Student: An isoleucine on the surface of this target, a DsbA family protein from an unclassified Streptomyces, sits cradled by the first helix of a 64-residue minibinder.

The target sequence is: MNDSSSARPAAVLDVWCELECADCRTALDDLRALRARYGDRLELRLRHFPLEKHKHAFAAAQAAEEATEQGQAWPYIEAVLGRVEDLSRKGEPFLIEAARELGLDAEEFDTALIDGRHILIVDADQAEGKAIGVTGTPTFVIGGELLDGSKSQEGLRERIEEIADRLLAEQEA

The starting binder is: MSPSSRERSRRELRELRDRVYEAYFSGSPEYEELLERLYELAARTSSSSEARRFRRRYLALRLR

Predicted starting complex, target first:
């Protein structure tokens, strides 16, 4: 066997979500389990899908991009989703507070939420999600299969694991 | 820039950004124009070199 196993990551899981979504908060346990099981062999990508009904979702998507720029994407995503009620009640002040609590540059966060620097990334993600059939959040995409978690997440982690295991076995073959 | 002038500039950015959000979700044909105006306002207030860089890249791609 050739050790060209330098190919990393071996599989990609796209998670179409937004940070004012309680169902996306529910998915965090499964996402943590997937990260623990696969490590770097499964790359989890946040894909933005702000729902119009959630007043602060678009701003929160921009905040997640700013956290990515500052090197703390997933801690920020987990912090905001863990307190989704605070986001709904407080709005942008909560997004800035969450950044400060993580030691991020809160002044830069505040500016990033108003100057439009991340709008096009969010727009492009949502357009792509709509084009491939995403209609709610969270929606998982792996191996070309779309798994809609906006109604029920029962069994979805197991299905994701089946697909991931297949993809990883294919790379080793 | 004085503190009160900075606050006025930031309030204007938020108001224009909110109009961009509304146009985005409604599918308004004004969305691209409003976004362009947002980038122009951000560049004039000198509050972010990143917004100016994104504006230049955006305009180069969309307004040939």
């Amino acid at each position: 066997m050739n050790d060209s196993s330098s190919a990393r990551p071996a599989a990609v899981l796209d998670v179409w979500c937004e940070l004012e979504c309680a169902d996306c908060r529910t998915a965090l346990d499964d996402l943590r389990a997937l990260r623990a099981r696969y490590g770097d062999r499964l790359e989890l990508r946040l894909r933005h899908f702000p729902l119009e009904k959630h007043k602060h979702a678009f701003a929160a998507a921009q905040a997640a991009e700013e956290a990515t720029e500052q090197g703390q994407a997933w801690p920020y995503i987990e912090a905001v989703l863990g307190r989704v009620e605070d986001l709904s009640r407080k709005g942008e002040p909560f997004l800035i507070e969450a950044a400060r609590e993580l030691g991020l540059d809160a002044e830069e966060f505040d500016t990033a939420l108003i100057d439009g620097r991340h709008i096009l990334i969010v727009d492009a993600d949502q357009a792509e999600g709509k084009a491939i059939g995403v209609t709610g959040t969270p929606t998982f995409v792996i191996g070309g299969e779309l798994l809609d978690g906006s109604k029920s997440q029962e069994g979805l982690r197991e299905r994701i694991e089946e697909i991931a295991d297949r993809l990883l076995a294919e790379q080793e073959a | 820039m004085s503190p009160s002038s900075r606050e006025r500039s930031r309030r204007e950015l938020r108001e224009l950004r909110d109009r961009v959000y509304e146009a985005y979700f409604s599918g308004s044909p004004e969305y691209e124009e409003l976004l362009e105006r947002l980038y122009e306002l951000a560049a004039r207030t000198s509050s972010s070199s990143e917004a100016r860089r994104f504006r230049r890249r955006y305009l180069a791609l969309r307004l040939r």

How are edits to this binder judged?

Tutor: Both the structures and the changes in binding are computed, not measured. Each mutant is compared with the parent sequence, meaning the best design so far.

Student: Take F25H+L38S. The binder's Phe25, on helix 1, touches the target's Pro50, Glu52 and Phe58, while its Leu38, on helix 2, rests against target Asp115.

Tutor: Predicted binding is greatly reduced, and no reliable complex emerges. Losing nonpolar surface on both helices may be the cause, but the edits cannot be judged separately.

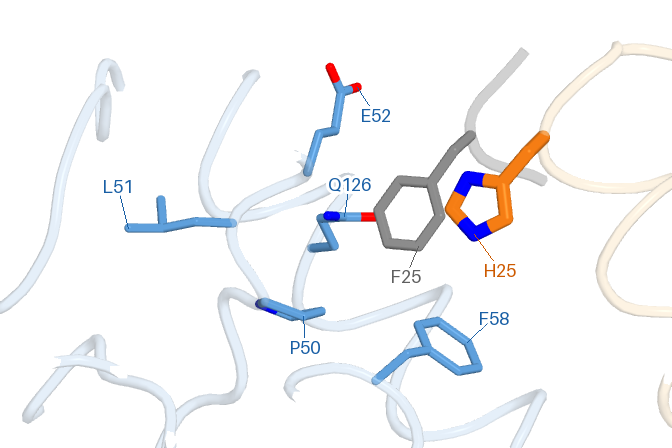
F25H near target Pro50, Glu52 and Phe58, with the old side chain gray, the new one orange and target residues blue. Throughout, dashed lines are the polar contacts of just the one model drawn; only those that persist from model to model count as bonds in the text.

Student: What about Y24E? Tyr24, on binder helix 1, lies against target Phe58, Asp123 and Gln126, and hydrogen-bonds to that glutamine.

Tutor: This mutant is far inferior by the score, with no dependable placement on the target. Glutamate probably sacrifices the ring's packing while bringing negative charge toward target Asp123.

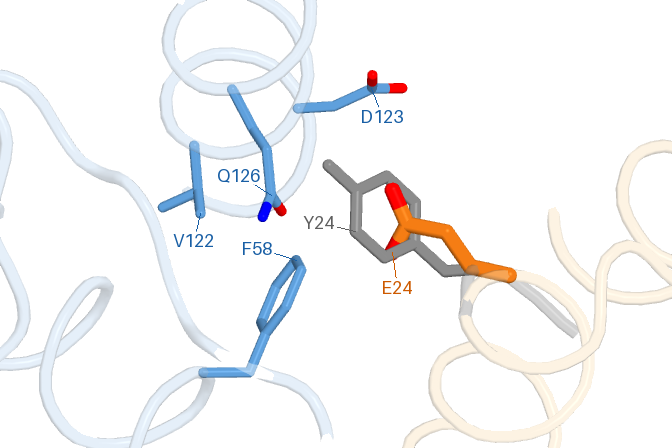
Y24E laid onto the parent's pose, beside target Phe58, Asp123 and Gln126.

Student: And L35H+F54Y? Leu35, on binder helix 2, meets target Ile119 and Leu120, and Phe54, on binder helix 3, meets target Arg117.

Tutor: Predicted binding is reduced. His35 keeps the same neighbors, while Tyr54 adds a hydrogen bond to the backbone of target Gly116. Binder Tyr39 loses its hold on that glycine, though binder Arg57 gains a salt bridge to target Glu65. The tyrosines may compete, or histidine may suit the nonpolar patch poorly.

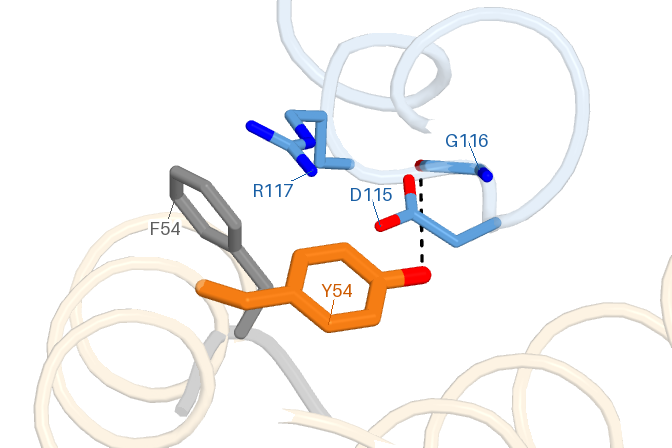
F54Y beside target Asp115, Gly116 and Arg117.

Student: Glu50, on binder helix 3, has no steady partner. What does E50R do?

Tutor: Predicted binding is essentially unchanged, so the parent sequence stays. Arg50 forms a salt bridge with target Glu66 and touches Glu108, but repulsion from nearby target Arg117 may cancel the benefit.

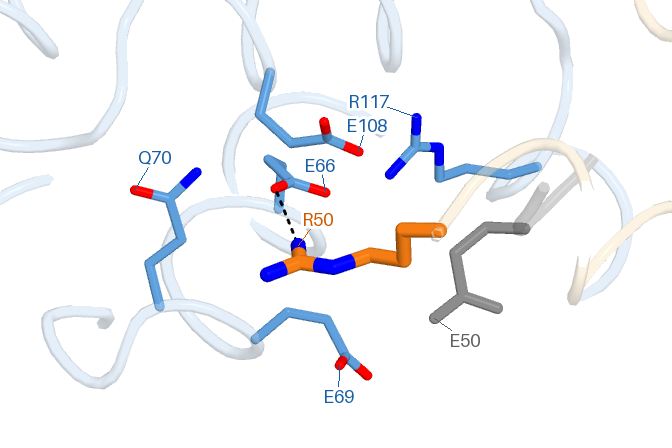
E50R among target Glu66, Glu108 and Arg117.

Student: R17N alters a helix 1 arginine that forms a salt bridge with target Glu92, hydrogen-bonds to the Leu113 backbone and leans on Ile114, the cradled isoleucine. What follows?

Tutor: Predicted binding is sharply reduced, and the binder's position becomes uncertain. Asparagine, short and neutral, presumably cannot replace arginine's reach or charge.

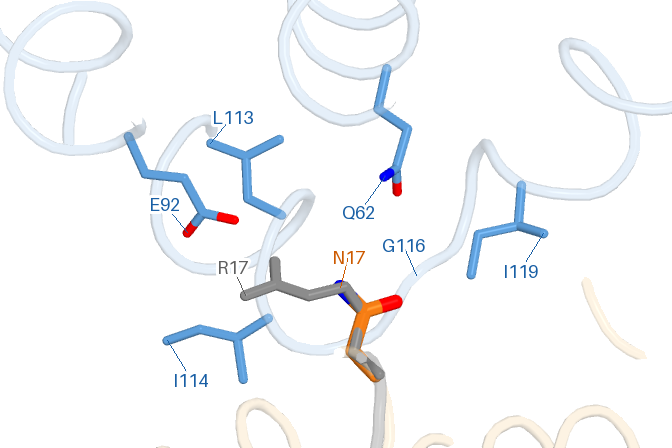
R17N near target Glu92, Leu113 and Ile114.

Student: How does L38N fare, replacing the leucine against target Asp115?

Tutor: It is inferior by the score. Asn38 trades that contact for a hydrogen bond to the backbone of target Gly116, which apparently does not repay the lost packing.

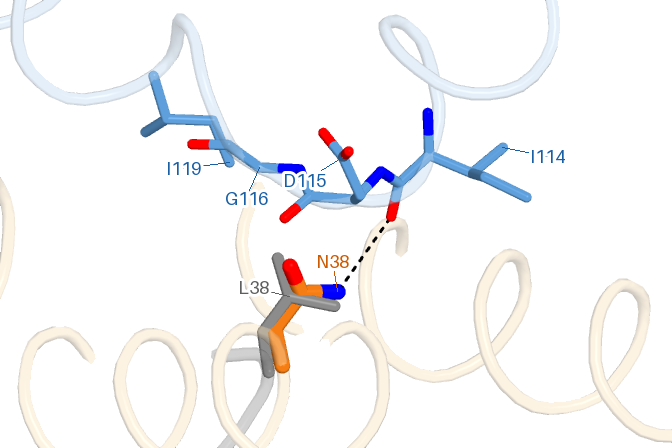
L38N beside target Asp115 and Gly116.

Student: L13E+L38I changes that same leucine along with Leu13, which touches target Ile114 from binder helix 1. What is the result?

Tutor: By the score it is far inferior, and no trustworthy arrangement is found. A charge against the nonpolar isoleucine could be costly, although this pair does not isolate either edit.

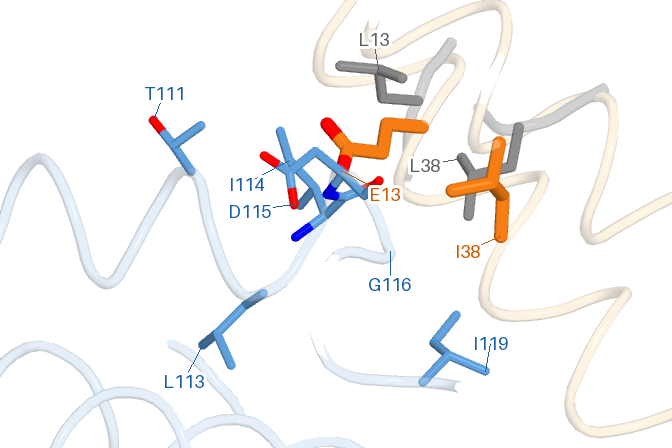
L13E+L38I laid onto the parent's pose, near target Ile114 and Asp115.

Student: Tyr31, on binder helix 2, touches and hydrogen-bonds to target Asp123. What happens with Y31H?

Tutor: Predicted binding is reduced. His31 makes no lasting contact, perhaps because it falls short of the aspartate. Elsewhere, binder Val20 meets target Ile119, and binder Arg14 loses its salt bridge to target Asp110.

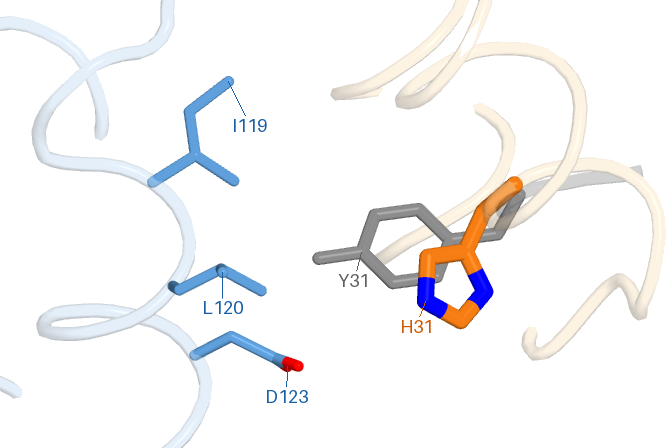
Y31H near target Ile119, Leu120 and Asp123.

Student: Back at the leucine beside target Asp115, what about L38E?

Tutor: Predicted binding is greatly reduced, with no convincing complex. The likely trouble is a carboxylate next to an aspartate, on top of the lost nonpolar packing.

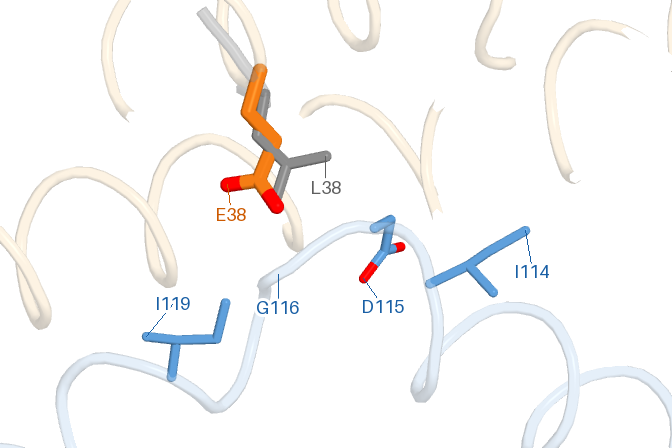
L38E laid onto the parent's pose, beside target Ile114, Asp115 and Gly116.

Student: S47P replaces a binder loop serine that has no regular contact with the target. Does it matter?

Tutor: The mutant is about level by the score and is not kept. Proline finds no partner either, and the loop seems to tolerate its rigidity.

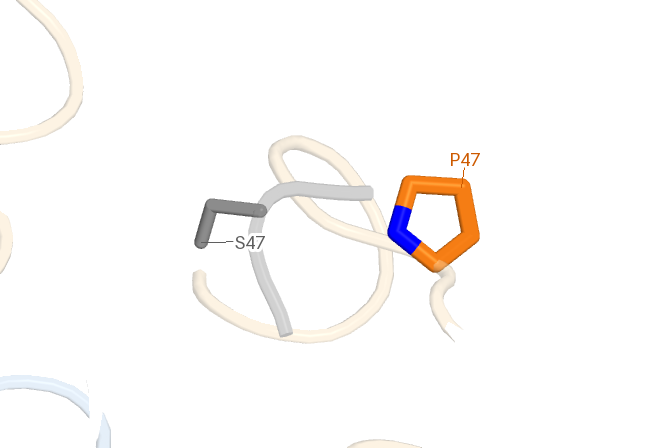
S47P, with the old binder laid onto the new pose and no target residue close enough to draw.

Student: How about F25W, at the phenylalanine touching target Pro50, Glu52 and Phe58?

Tutor: Predicted binding is improved, and this becomes the parent sequence. Trp25 keeps those neighbors and also reaches target Leu51 and Gln126. Its broader ring probably covers the patch better, outweighing the loss of binder Arg14's salt bridge to target Asp110.

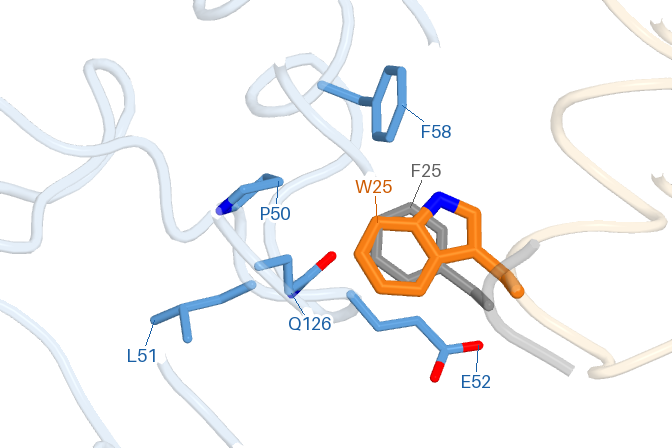
F25W among target Pro50, Leu51, Glu52, Phe58 and Gln126.

Student: Now consider L38I+E50M. Binder Leu38 still touches target Asp115, and binder Glu50 now lies near the like-charged target Glu108.

Tutor: The mutant is superior by the score, so both edits carry forward. Ile38 stays against the aspartate, and Met50 settles on target Arg117. Binder Leu13 also reaches target Asp115, and binder Arg14 regains its salt bridge, though Trp25 leaves target Phe58. Relieved repulsion and better packing may both contribute, but neither edit can take the credit alone. Since isoleucine is tolerated here, L13E looks the likelier culprit in the earlier pair.

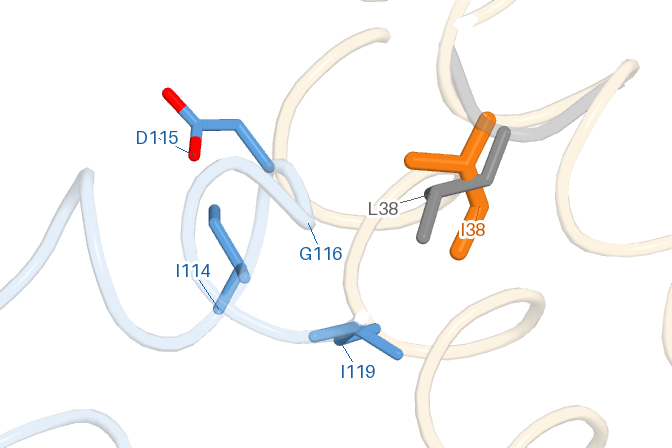
L38I beside target Ile114, Asp115 and Ile119.

Student: What does Y31R do, at the tyrosine bonded to target Asp123?

Tutor: It is far inferior by the score. Despite its opposite charge, Arg31 finds no stable partner. Binder Trp25 also loses target Gln126, and binder Tyr39 loses target Gly116. Together with the histidine result, this suggests that the site favors a hydroxyl held out on a rigid ring.

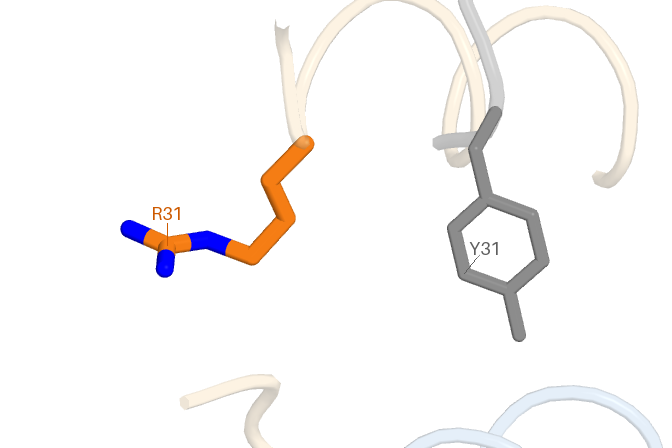
Y31R, with the old binder laid onto the new pose and no target residue near enough to show.

Student: Tyr21, on binder helix 1, touches target Phe58 and Ala59 and hydrogen-bonds to Gln62. What comes of Y21T?

Tutor: Predicted binding is roughly unchanged, and tyrosine stays. Thr21 retains only target Phe58, which suggests that the hydrogen bond adds little.

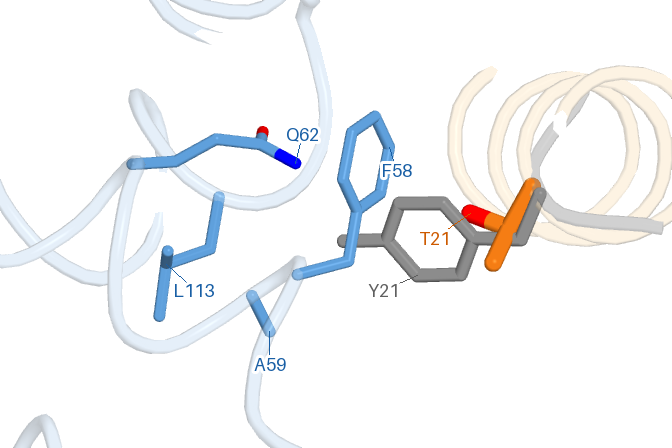
Y21T near target Phe58, Ala59 and Gln62.

Student: And Y58I? Tyr58, on binder helix 3, originally touches target Leu120, but has no steady contact in the current parent sequence.

Tutor: Predicted binding is improved, and the edit is kept. Ile58 has no steady contact either. Binder Tyr31 gains packing against target Ile119, while binder Arg14 again loses its salt bridge. These contacts do not clearly explain the gain.

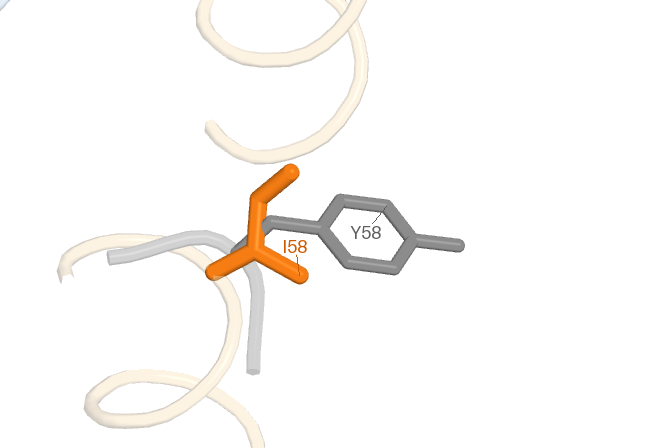
Y58I, with no target residue close enough to draw.

Student: What about F54Y alone? Binder Phe54 now rests on target Asp115 and Arg117.

Tutor: Predicted binding is about unchanged, so phenylalanine stays. Tyr54 hydrogen-bonds to the aspartate but leaves the arginine. The binder's Leu13, Met50 and Arg57 also lose their packing against target Asp115, Arg117 and Leu120, respectively, which may offset the new bond.

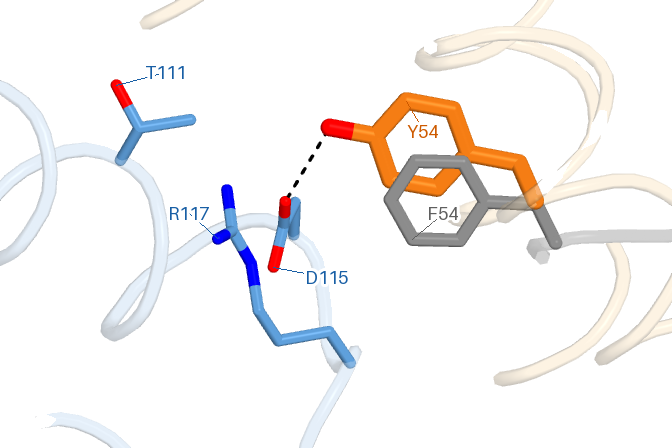
F54Y near target Thr111, Asp115 and Arg117.

Student: Which design comes out best overall?

Tutor: The one carrying F25W+L38I+E50M+Y58I. It is far superior to the start by the score, and its interface is predicted with confidence.

Its sequence is: MSPSSRERSRRELRELRDRVYEAYWSGSPEYEELLERIYELAARTSSSSMARRFRRRILALRLR

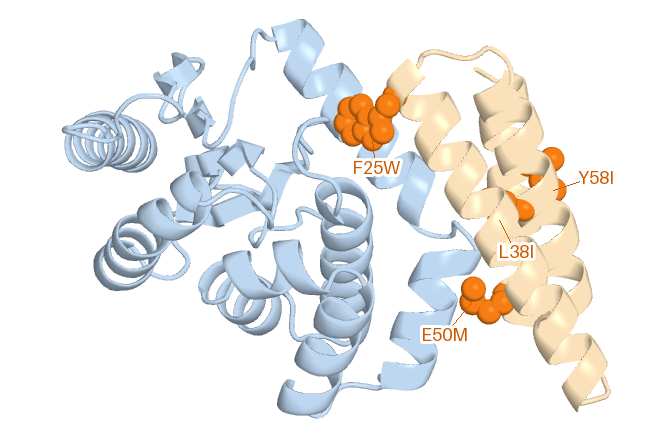
The final complex, with the target pale blue, the binder pale orange and side chains that differ from the start as orange spheres.

Student: So what does this target want from a binder?

Tutor: On binder helix 1, the predictions favor Arg10, Leu13, Arg14 and Arg17 surrounding target Ile114, with Arg17 long enough to reach target Glu92. Further along, they favor aromatic rings: Tyr24 against target Phe58 and Gln126, and a broad Trp25 over the target loop from Pro50 to Glu52.

On helix 2, they favor Tyr31 bonded to target Asp123 and a branched nonpolar residue at 38. The best design also keeps Leu35 on target Ile119 and Leu120, and Tyr39 on target Gly116. On helix 3, its Met50 and Phe54 lie against target Arg117, while Ile58 is favored for unclear reasons. Binder positions 21 and 47 tolerate the replacements tried.

The predictions argue against acidic side chains at binder positions 24 and 38, and probably 13, and against giving up Arg17 or Tyr31. They also caution that a new hydrogen bond or salt bridge need not help when it costs packing or brings like charges together.